# Designing a nanobody against an Hpt domain-containing protein

The target is an Hpt domain-containing protein from Chitinibacteraceae.

Target sequence: MTTTSDLTAELQQELHDIERMFAELTQAVGMDMQDELLALFFPTQDECLNGLEQAISENNVEQIVGFAHKLKGAAGQLGGTRMATHCKRIEMAVKLKDMPTVMTEFAALQLLGQKISEQLRVV

Starting nanobody, numbered sequentially along the chain: QVQLQESGGGLVQPGGSLRLSCAASGSTSGILMRGWYRQAPGKQRELVAAIGRTGTLYYADSVKGRFTISRDNAKNTVYLQMNSLKPEDTAVYYCTALVWEGFAQYWGQGTQVTVSS

Predicted starting complex, target first:
Amino acid sequence: MTTTSDLTAELQQELHDIERMFAELTQAVGMDMQDELLALFFPTQDECLNGLEQAISENNVEQIVGFAHKLKGAAGQLGGTRMATHCKRIEMAVKLKDMPTVMTEFAALQLLGQKISEQLRVV
Amino acid sequence: QVQLQESGGGLVQPGGSLRLSCAASGSTSGILMRGWYRQAPGKQRELVAAIGRTGTLYYADSVKGRFTISRDNAKNTVYLQMNSLKPEDTAVYYCTALVWEGFAQYWGQGTQVTVSS
Repeated sequence: MTTTSDLTAELQQELHDIERMFAELTQAVGMDMQDELLALFFPTQDECLNGLEQAISENNVEQIVGFAHKLKGAAGQLGGTRMATHCKRIEMAVKLKDMPTVMTEFAALQLLGQKISEQLRVV
Repeated sequence: QVQLQESGGGLVQPGGSLRLSCAASGSTSGILMRGWYRQAPGKQRELVAAIGRTGTLYYADSVKGRFTISRDNAKNTVYLQMNSLKPEDTAVYYCTALVWEGFAQYWGQGTQVTVSS
């Protein structure tokens, strides 16, 4: 049932919400802030996704929670509510020792983060 | 938490020059943008010049070609070189920093620039 087209719809809505946040900040500040925001966001996303992957492979609950929490805050700040929701689900699942859910949500988060990077880092 | 300290304002004749400085301290690693606003009596505060974290520059049309914003990262300081000053440039100038966390905007105390013969 879940397919590539379902993730594509999630991606499009996430991009829409992120771009709205860019527009709102640009209006408030008076200059386009997209490059500045992404210059902070993408290193954080990379750190957290790589950290999650490593922490999951080691069953390190404390680090899974830490990286998921950090990415949740950064994504939420940018308007990326779907990324933040995946992170929250990872946090909740690992505290319940529900590793199948952690792995499913991480795979979705990883793919969404990859696609967001591909779309927003293009010129 | 970012603290900003301005200096360099004053009285100058038309056609003269001034250089404003703004030193930042505190938690500066999340700063997205540094800039200068000005507010003349009876007018709204307007963005004059800004420099983004990635080096993106902005200048208001009224100052383009006359004002130059620059930064010294080692000193956490931003400068506004103001050349060819006009009476219309008379205002209180505020430095500002916009940070990632909460998109909070921090302000200096303001420095008066007066251009008068």

All structures and binding effects described here are computed predictions, not measurements.

## Candidate 1

What happens when the starting nanobody takes M33->I in CDR1 and W100->T in CDR3?

Result: The candidate comes out far behind in the prediction. In the baseline, binder M33 touches the target's own M33, while W100 lies against target L37, L40, F41, A74, Q77 and L78. The variant has no reliable modelled placement. Threonine probably cannot cover that largely hydrophobic patch, but either substitution could be responsible.

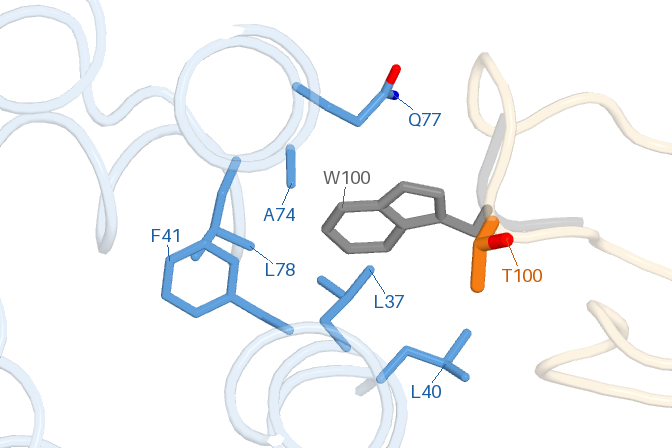
W100->T, with the variant overlaid on the earlier pose near target L37, L40 and F41; old side chains are gray, new ones orange and target residues blue. In every panel, a dashed line is a polar contact in that particular model; a bond that most other predictions lack is treated as absent in the text.

## Candidate 2

How does R53->L in CDR2 fare?

Result: It comes out far ahead in the prediction and becomes the baseline. Both side chains rest against target E36 and L40, so the contacts alone do not explain the gain. Arginine forms no salt bridge with E36 here, and leucine plausibly suits L40 better without bringing an unpaired charge.

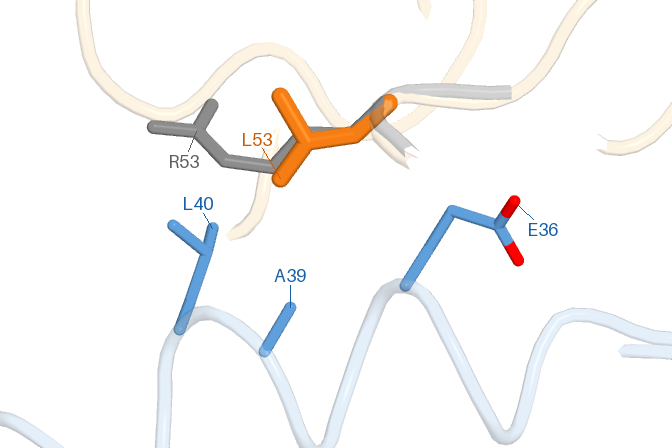
R53->L beside target E36, A39 and L40.

## Candidate 3

What follows from pairing L53->I with T56->R, both in CDR2?

Result: The prediction puts the pair ahead, and both substitutions carry forward. Isoleucine keeps leucine's contacts with target E36 and L40. T56 touches target M31 and hydrogen-bonds to E36, whereas R56 forms salt bridges with D35 and E36 and a hydrogen bond to the D32 backbone. Framework L47 also gains target M31. A positive charge suits this acidic stretch, though neither substitution is tested alone.

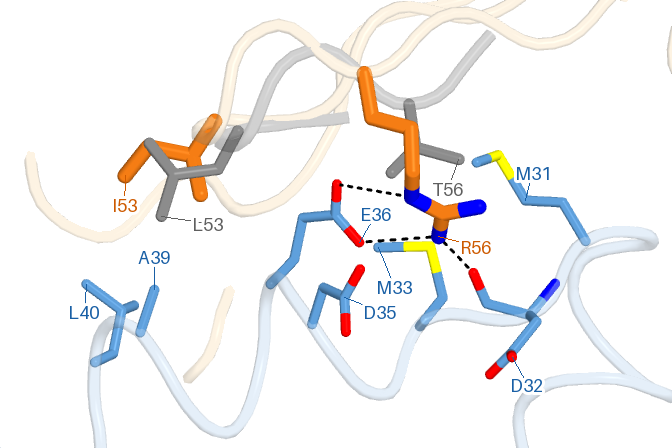
T56->R and L53->I near target D32, D35, E36 and L40.

## Candidate 4

What do W100->S and Q105->S do in CDR3?

Result: This candidate falls far behind in the prediction. Serine 100 keeps the backbone hydrogen bond to target Q77 but gives up all of tryptophan's packing. Q105 only grazes target V29, and S105 has no lasting contact. Binder L47 and L98 also lose target M31 and L25, respectively. The vacated hydrophobic patch is the likelier cause, though the pair cannot be separated.

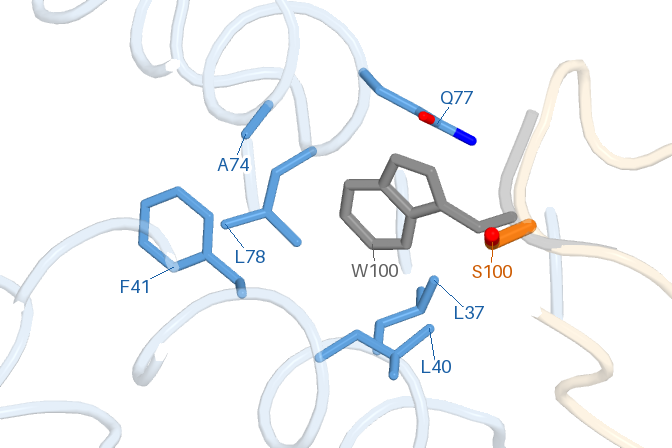
W100->S near target L37, L40, F41 and L78.

## Candidate 5

Where does CDR2 stand with G52->A and Y58->Q?

Result: In the prediction, the candidate comes out behind. Alanine meets target E36, which glycine only brushes. Glutamine retains tyrosine's contact with target M31 and adds a hydrogen bond to the G30 backbone. Elsewhere, binder R56 gains M31, but L32, L47 and T54 lose target E36, M31 and D35, respectively. These losses, or the missing aromatic ring, may outweigh the new bond.

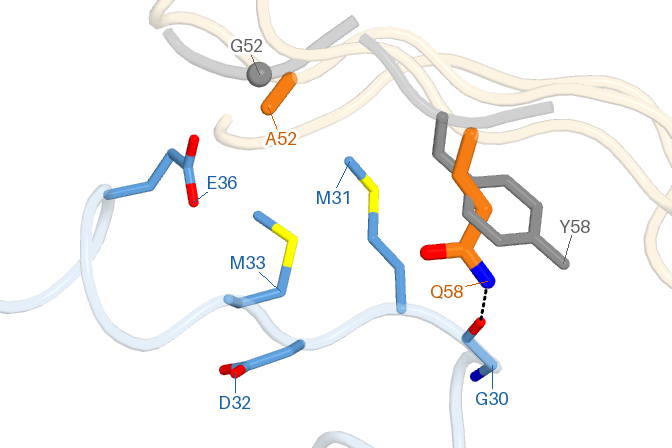
Y58->Q and G52->A near target G30, M31 and E36.

## Candidate 6

How do W100->L and F103->Y work together in CDR3?

Result: They leave the design behind in the prediction. Leucine holds on to target Q77 but reaches none of tryptophan's hydrophobic partners. Tyrosine keeps phenylalanine's contacts with target M21, L25, L37 and Q77 and adds a hydrogen bond to the Q77 backbone, while binder G102 loses its own bond to Q77. The added bond apparently cannot offset the losses.

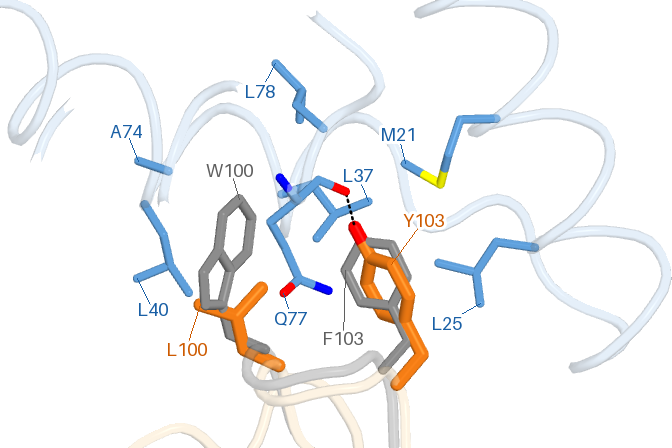
F103->Y and W100->L near target M21, L25, L37, L40 and Q77.

## Candidate 7

What is the effect of T54->A in CDR2?

Result: Alanine comes out behind in the prediction. It still touches target D35 and E36, but lacks a hydroxyl and loses threonine's hydrogen bond to E36. Binder R56 also trades its salt bridge with E36 for one with D32. The hydroxyl seems to help organize the polar network around E36.

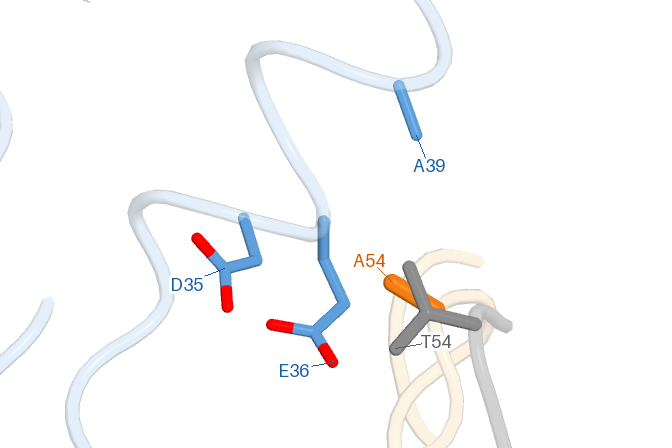
T54->A beside target D35, E36 and A39.

## Candidate 8

What about I53->F in CDR2 with E101->V in CDR3?

Result: The prediction places this pair behind. Phenylalanine keeps target E36 and L40 and adds A39, while position 101 skims target Q77 before and after. Binder L47 loses target M31. The ring may fit awkwardly, or losing glutamate may matter; the contacts do not settle which.

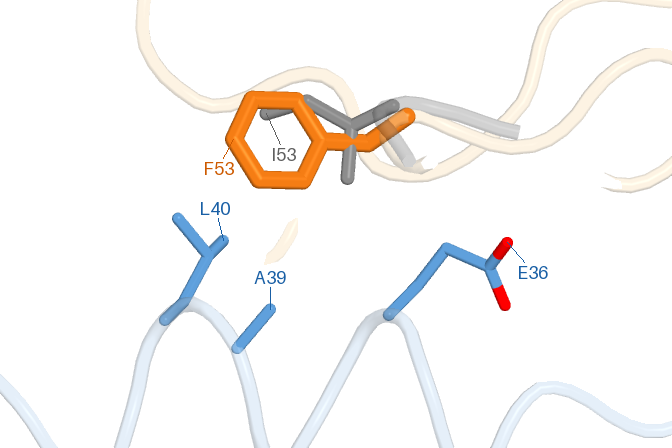
I53->F beside target E36, A39 and L40.

## Candidate 9

What does G52->K bring to CDR2?

Result: It comes out about level in the prediction, so the baseline stays. Where glycine scarcely reaches target E36, lysine lies along target M31, M33 and E36, forms a salt bridge with E36 and hydrogen-bonds to the D32 backbone. Binder M33 and A50 gain target M31, but R56 loses its bond to D32. Lysine may partly be taking over work that arginine already does.

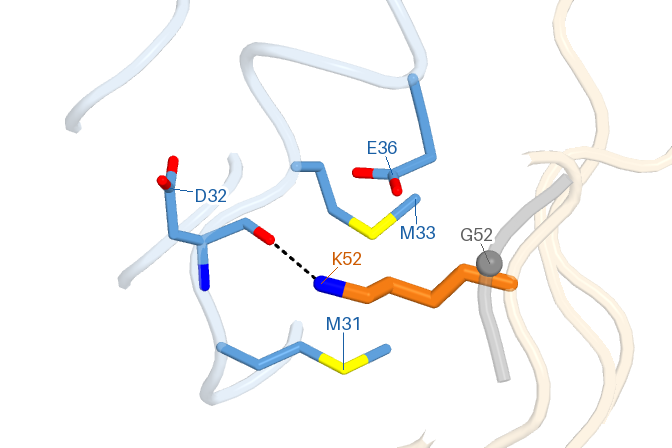
G52->K beside target M31, D32, M33 and E36.

## Candidate 10

How does the design respond to E101->D in CDR3?

Result: The prediction is essentially unchanged, and the baseline keeps E101. Both acidic side chains sit at the fringe of the interface, only just reaching target Q77, so shortening the chain probably disturbs little.

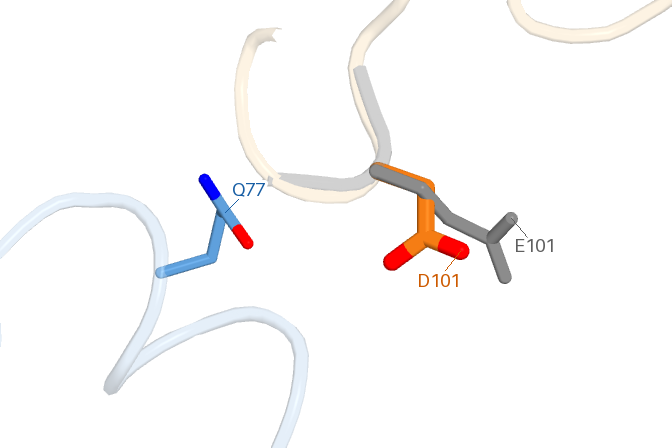
E101->D near target Q77.

## Candidate 11

What happens with W100->M alone?

Result: Methionine ends up behind in the prediction. It keeps target L37 and L40 and the backbone hydrogen bond to Q77, but no longer lies against F41, A74, Q77 or L78. A slender, flexible chain apparently covers less of this patch than tryptophan's broad rings.

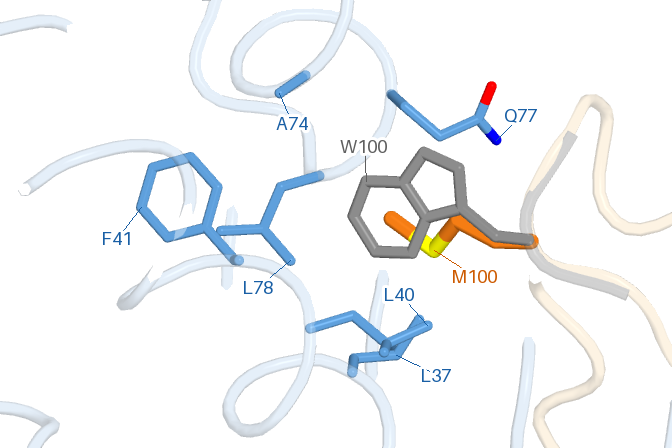
W100->M near target L37, L40, F41 and L78.

## Candidate 12

And with W100->F?

Result: Phenylalanine also comes out behind in the prediction. It contacts target L37, L40, A74 and Q77, but misses F41 and L78, and the backbone hydrogen bond to Q77 disappears. Aromatic character alone seems insufficient, which suggests that tryptophan's size and shape matter.

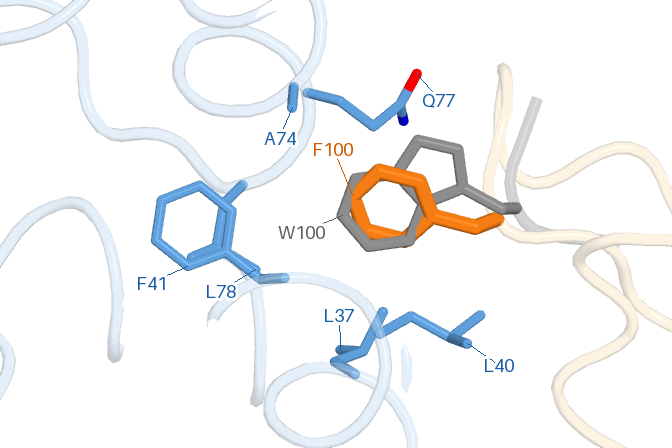
W100->F near target L37, L40, F41, A74 and L78.

## Candidate 13

How does G52->K in CDR2 fare alongside F103->I in CDR3?

Result: Together they come out ahead in the prediction and form the new baseline. Lysine again lies along target M31, M33 and E36 and bonds to the D32 backbone, this time without a salt bridge. Isoleucine retains target M21, L25 and Q77 but releases L37. Binder M33 and A50 gain target M31, while R56 loses its bonds to D32 and E36, and L98 loses L25.

Since G52->K alone is level, the gain points to F103->I, at least in lysine's company. The smaller side chain may let the loops settle better, though the contacts offer no clear explanation.

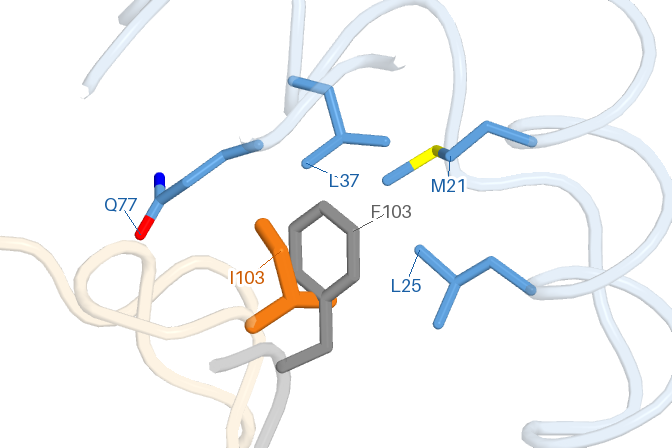
F103->I near target M21, L25, L37 and Q77.

## Candidate 14

What does K52->H do in CDR2?

Result: Histidine lands far behind in the prediction. It touches the same target M31, M33 and E36, but hydrogen-bonds to E36 instead of the D32 backbone. Binder R56 regains its bonds to D32 and E36 while losing its salt bridge with D35. L98 regains target L25, but L47 loses G30 and I103 loses M21. A rigid ring may fit poorly where glycine or flexible lysine is accommodated, although these exchanges hardly explain the size of the drop.

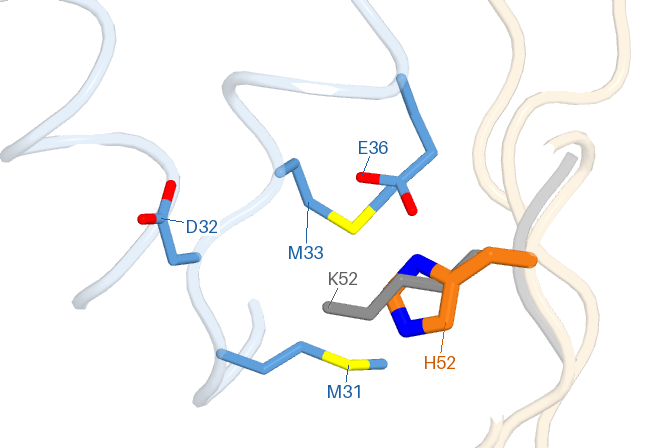
K52->H beside target M31, D32, M33 and E36.

## Candidate 15

What comes of L32->R in CDR1?

Result: The prediction has arginine behind. Leucine nestles against target E36, L37 and L40; arginine keeps L40 and hydrogen-bonds to the E36 backbone, but loses L37 and forms no salt bridge. Binder I53 loses target L40, and I103 exchanges M21 for L37 and L78. A charged group probably suits this leucine-lined spot poorly, despite the nearby acid.

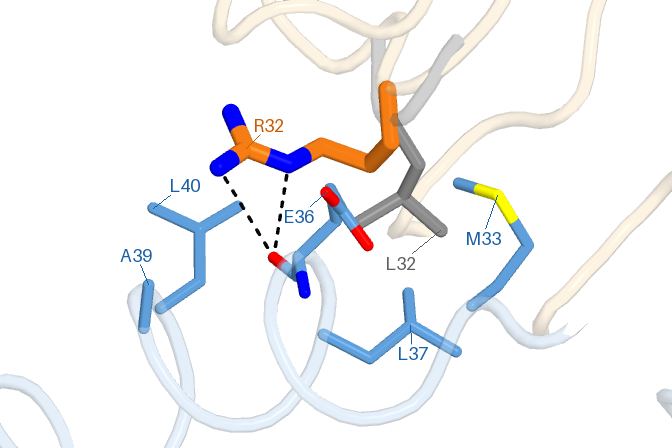
L32->R near target E36, L37 and L40.

## Candidate 16

How does M33->W in the binder's CDR1 turn out?

Result: It comes out far behind in the prediction. The baseline methionine sits against target M31 and M33, whereas the tryptophan variant yields no dependable bound arrangement. The bulky rings may not fit, but there are no reliable contacts to confirm this.

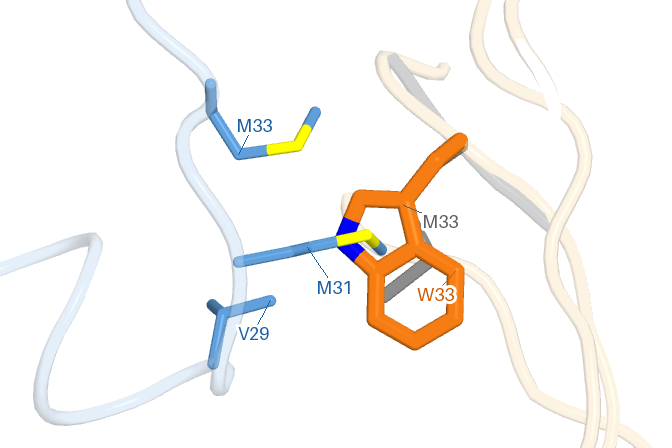
Binder M33->W near target V29, M31 and M33.

## Candidate 17

What changes with G102->V in CDR3?

Result: Valine comes out behind in the prediction. Glycine's backbone hydrogen-bonds to target Q77, which valine merely grazes. Binder E101 gains a backbone bond to Q77, but W100 loses its own; L98 gains target L25 and I103 loses M21. Glycine's flexibility probably permits a loop shape that branched valine resists.

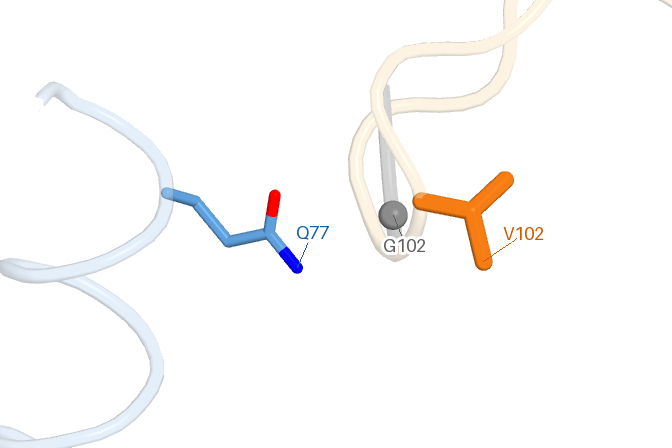
G102->V near target Q77.

## What this target wants from a binder

The best design is candidate 13, which carries G52->K, R53->I, T56->R and F103->I. It comes out far ahead of the start in the prediction, with a confidently modelled interface.

Final sequence: QVQLQESGGGLVQPGGSLRLSCAASGSTSGILMRGWYRQAPGKQRELVAAIKITGRLYYADSVKGRFTISRDNAKNTVYLQMNSLKPEDTAVYYCTALVWEGIAQYWGQGTQVTVSS

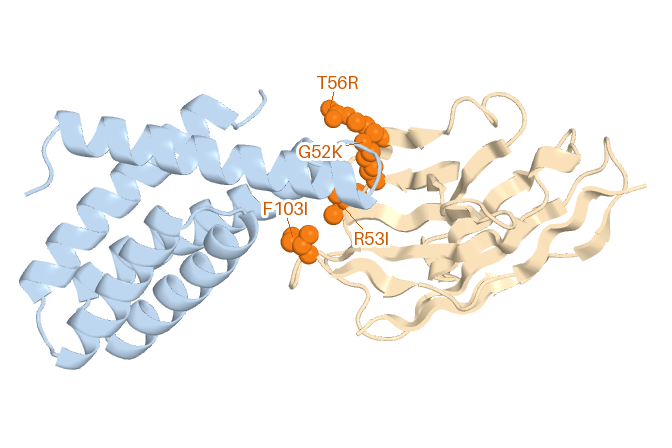
The final complex, with the target pale blue, the binder pale orange and side chains that differ from the start as orange spheres.

The predictions favor hydrophobic coverage of the target's helices. Binder W100 spans target L37, L40, F41, A74 and L78, and every candidate replacing it falls behind. Leucine at binder position 32 and leucine or isoleucine at 53 suit the surface around target L40. I103 covers target M21 and L25, while G102 appears to help CDR3 present its backbone to Q77.

Along the acidic stretch, the predictions favor a hydroxyl at binder position 54 for target E36, and the best design adds R56 for D35. K52 reaches the D32 backbone, but comes out ahead only when paired with I103. Binder M33, L47, A50 and Y58 surround target M31 in the neighboring loop.

The predictions argue against a smaller residue at 100, arginine at 32 or 53, tryptophan at 33, histidine at 52 and valine at 102. They also caution against judging a substitution by its new contacts alone, since a bond gained in one place often accompanies a loss nearby.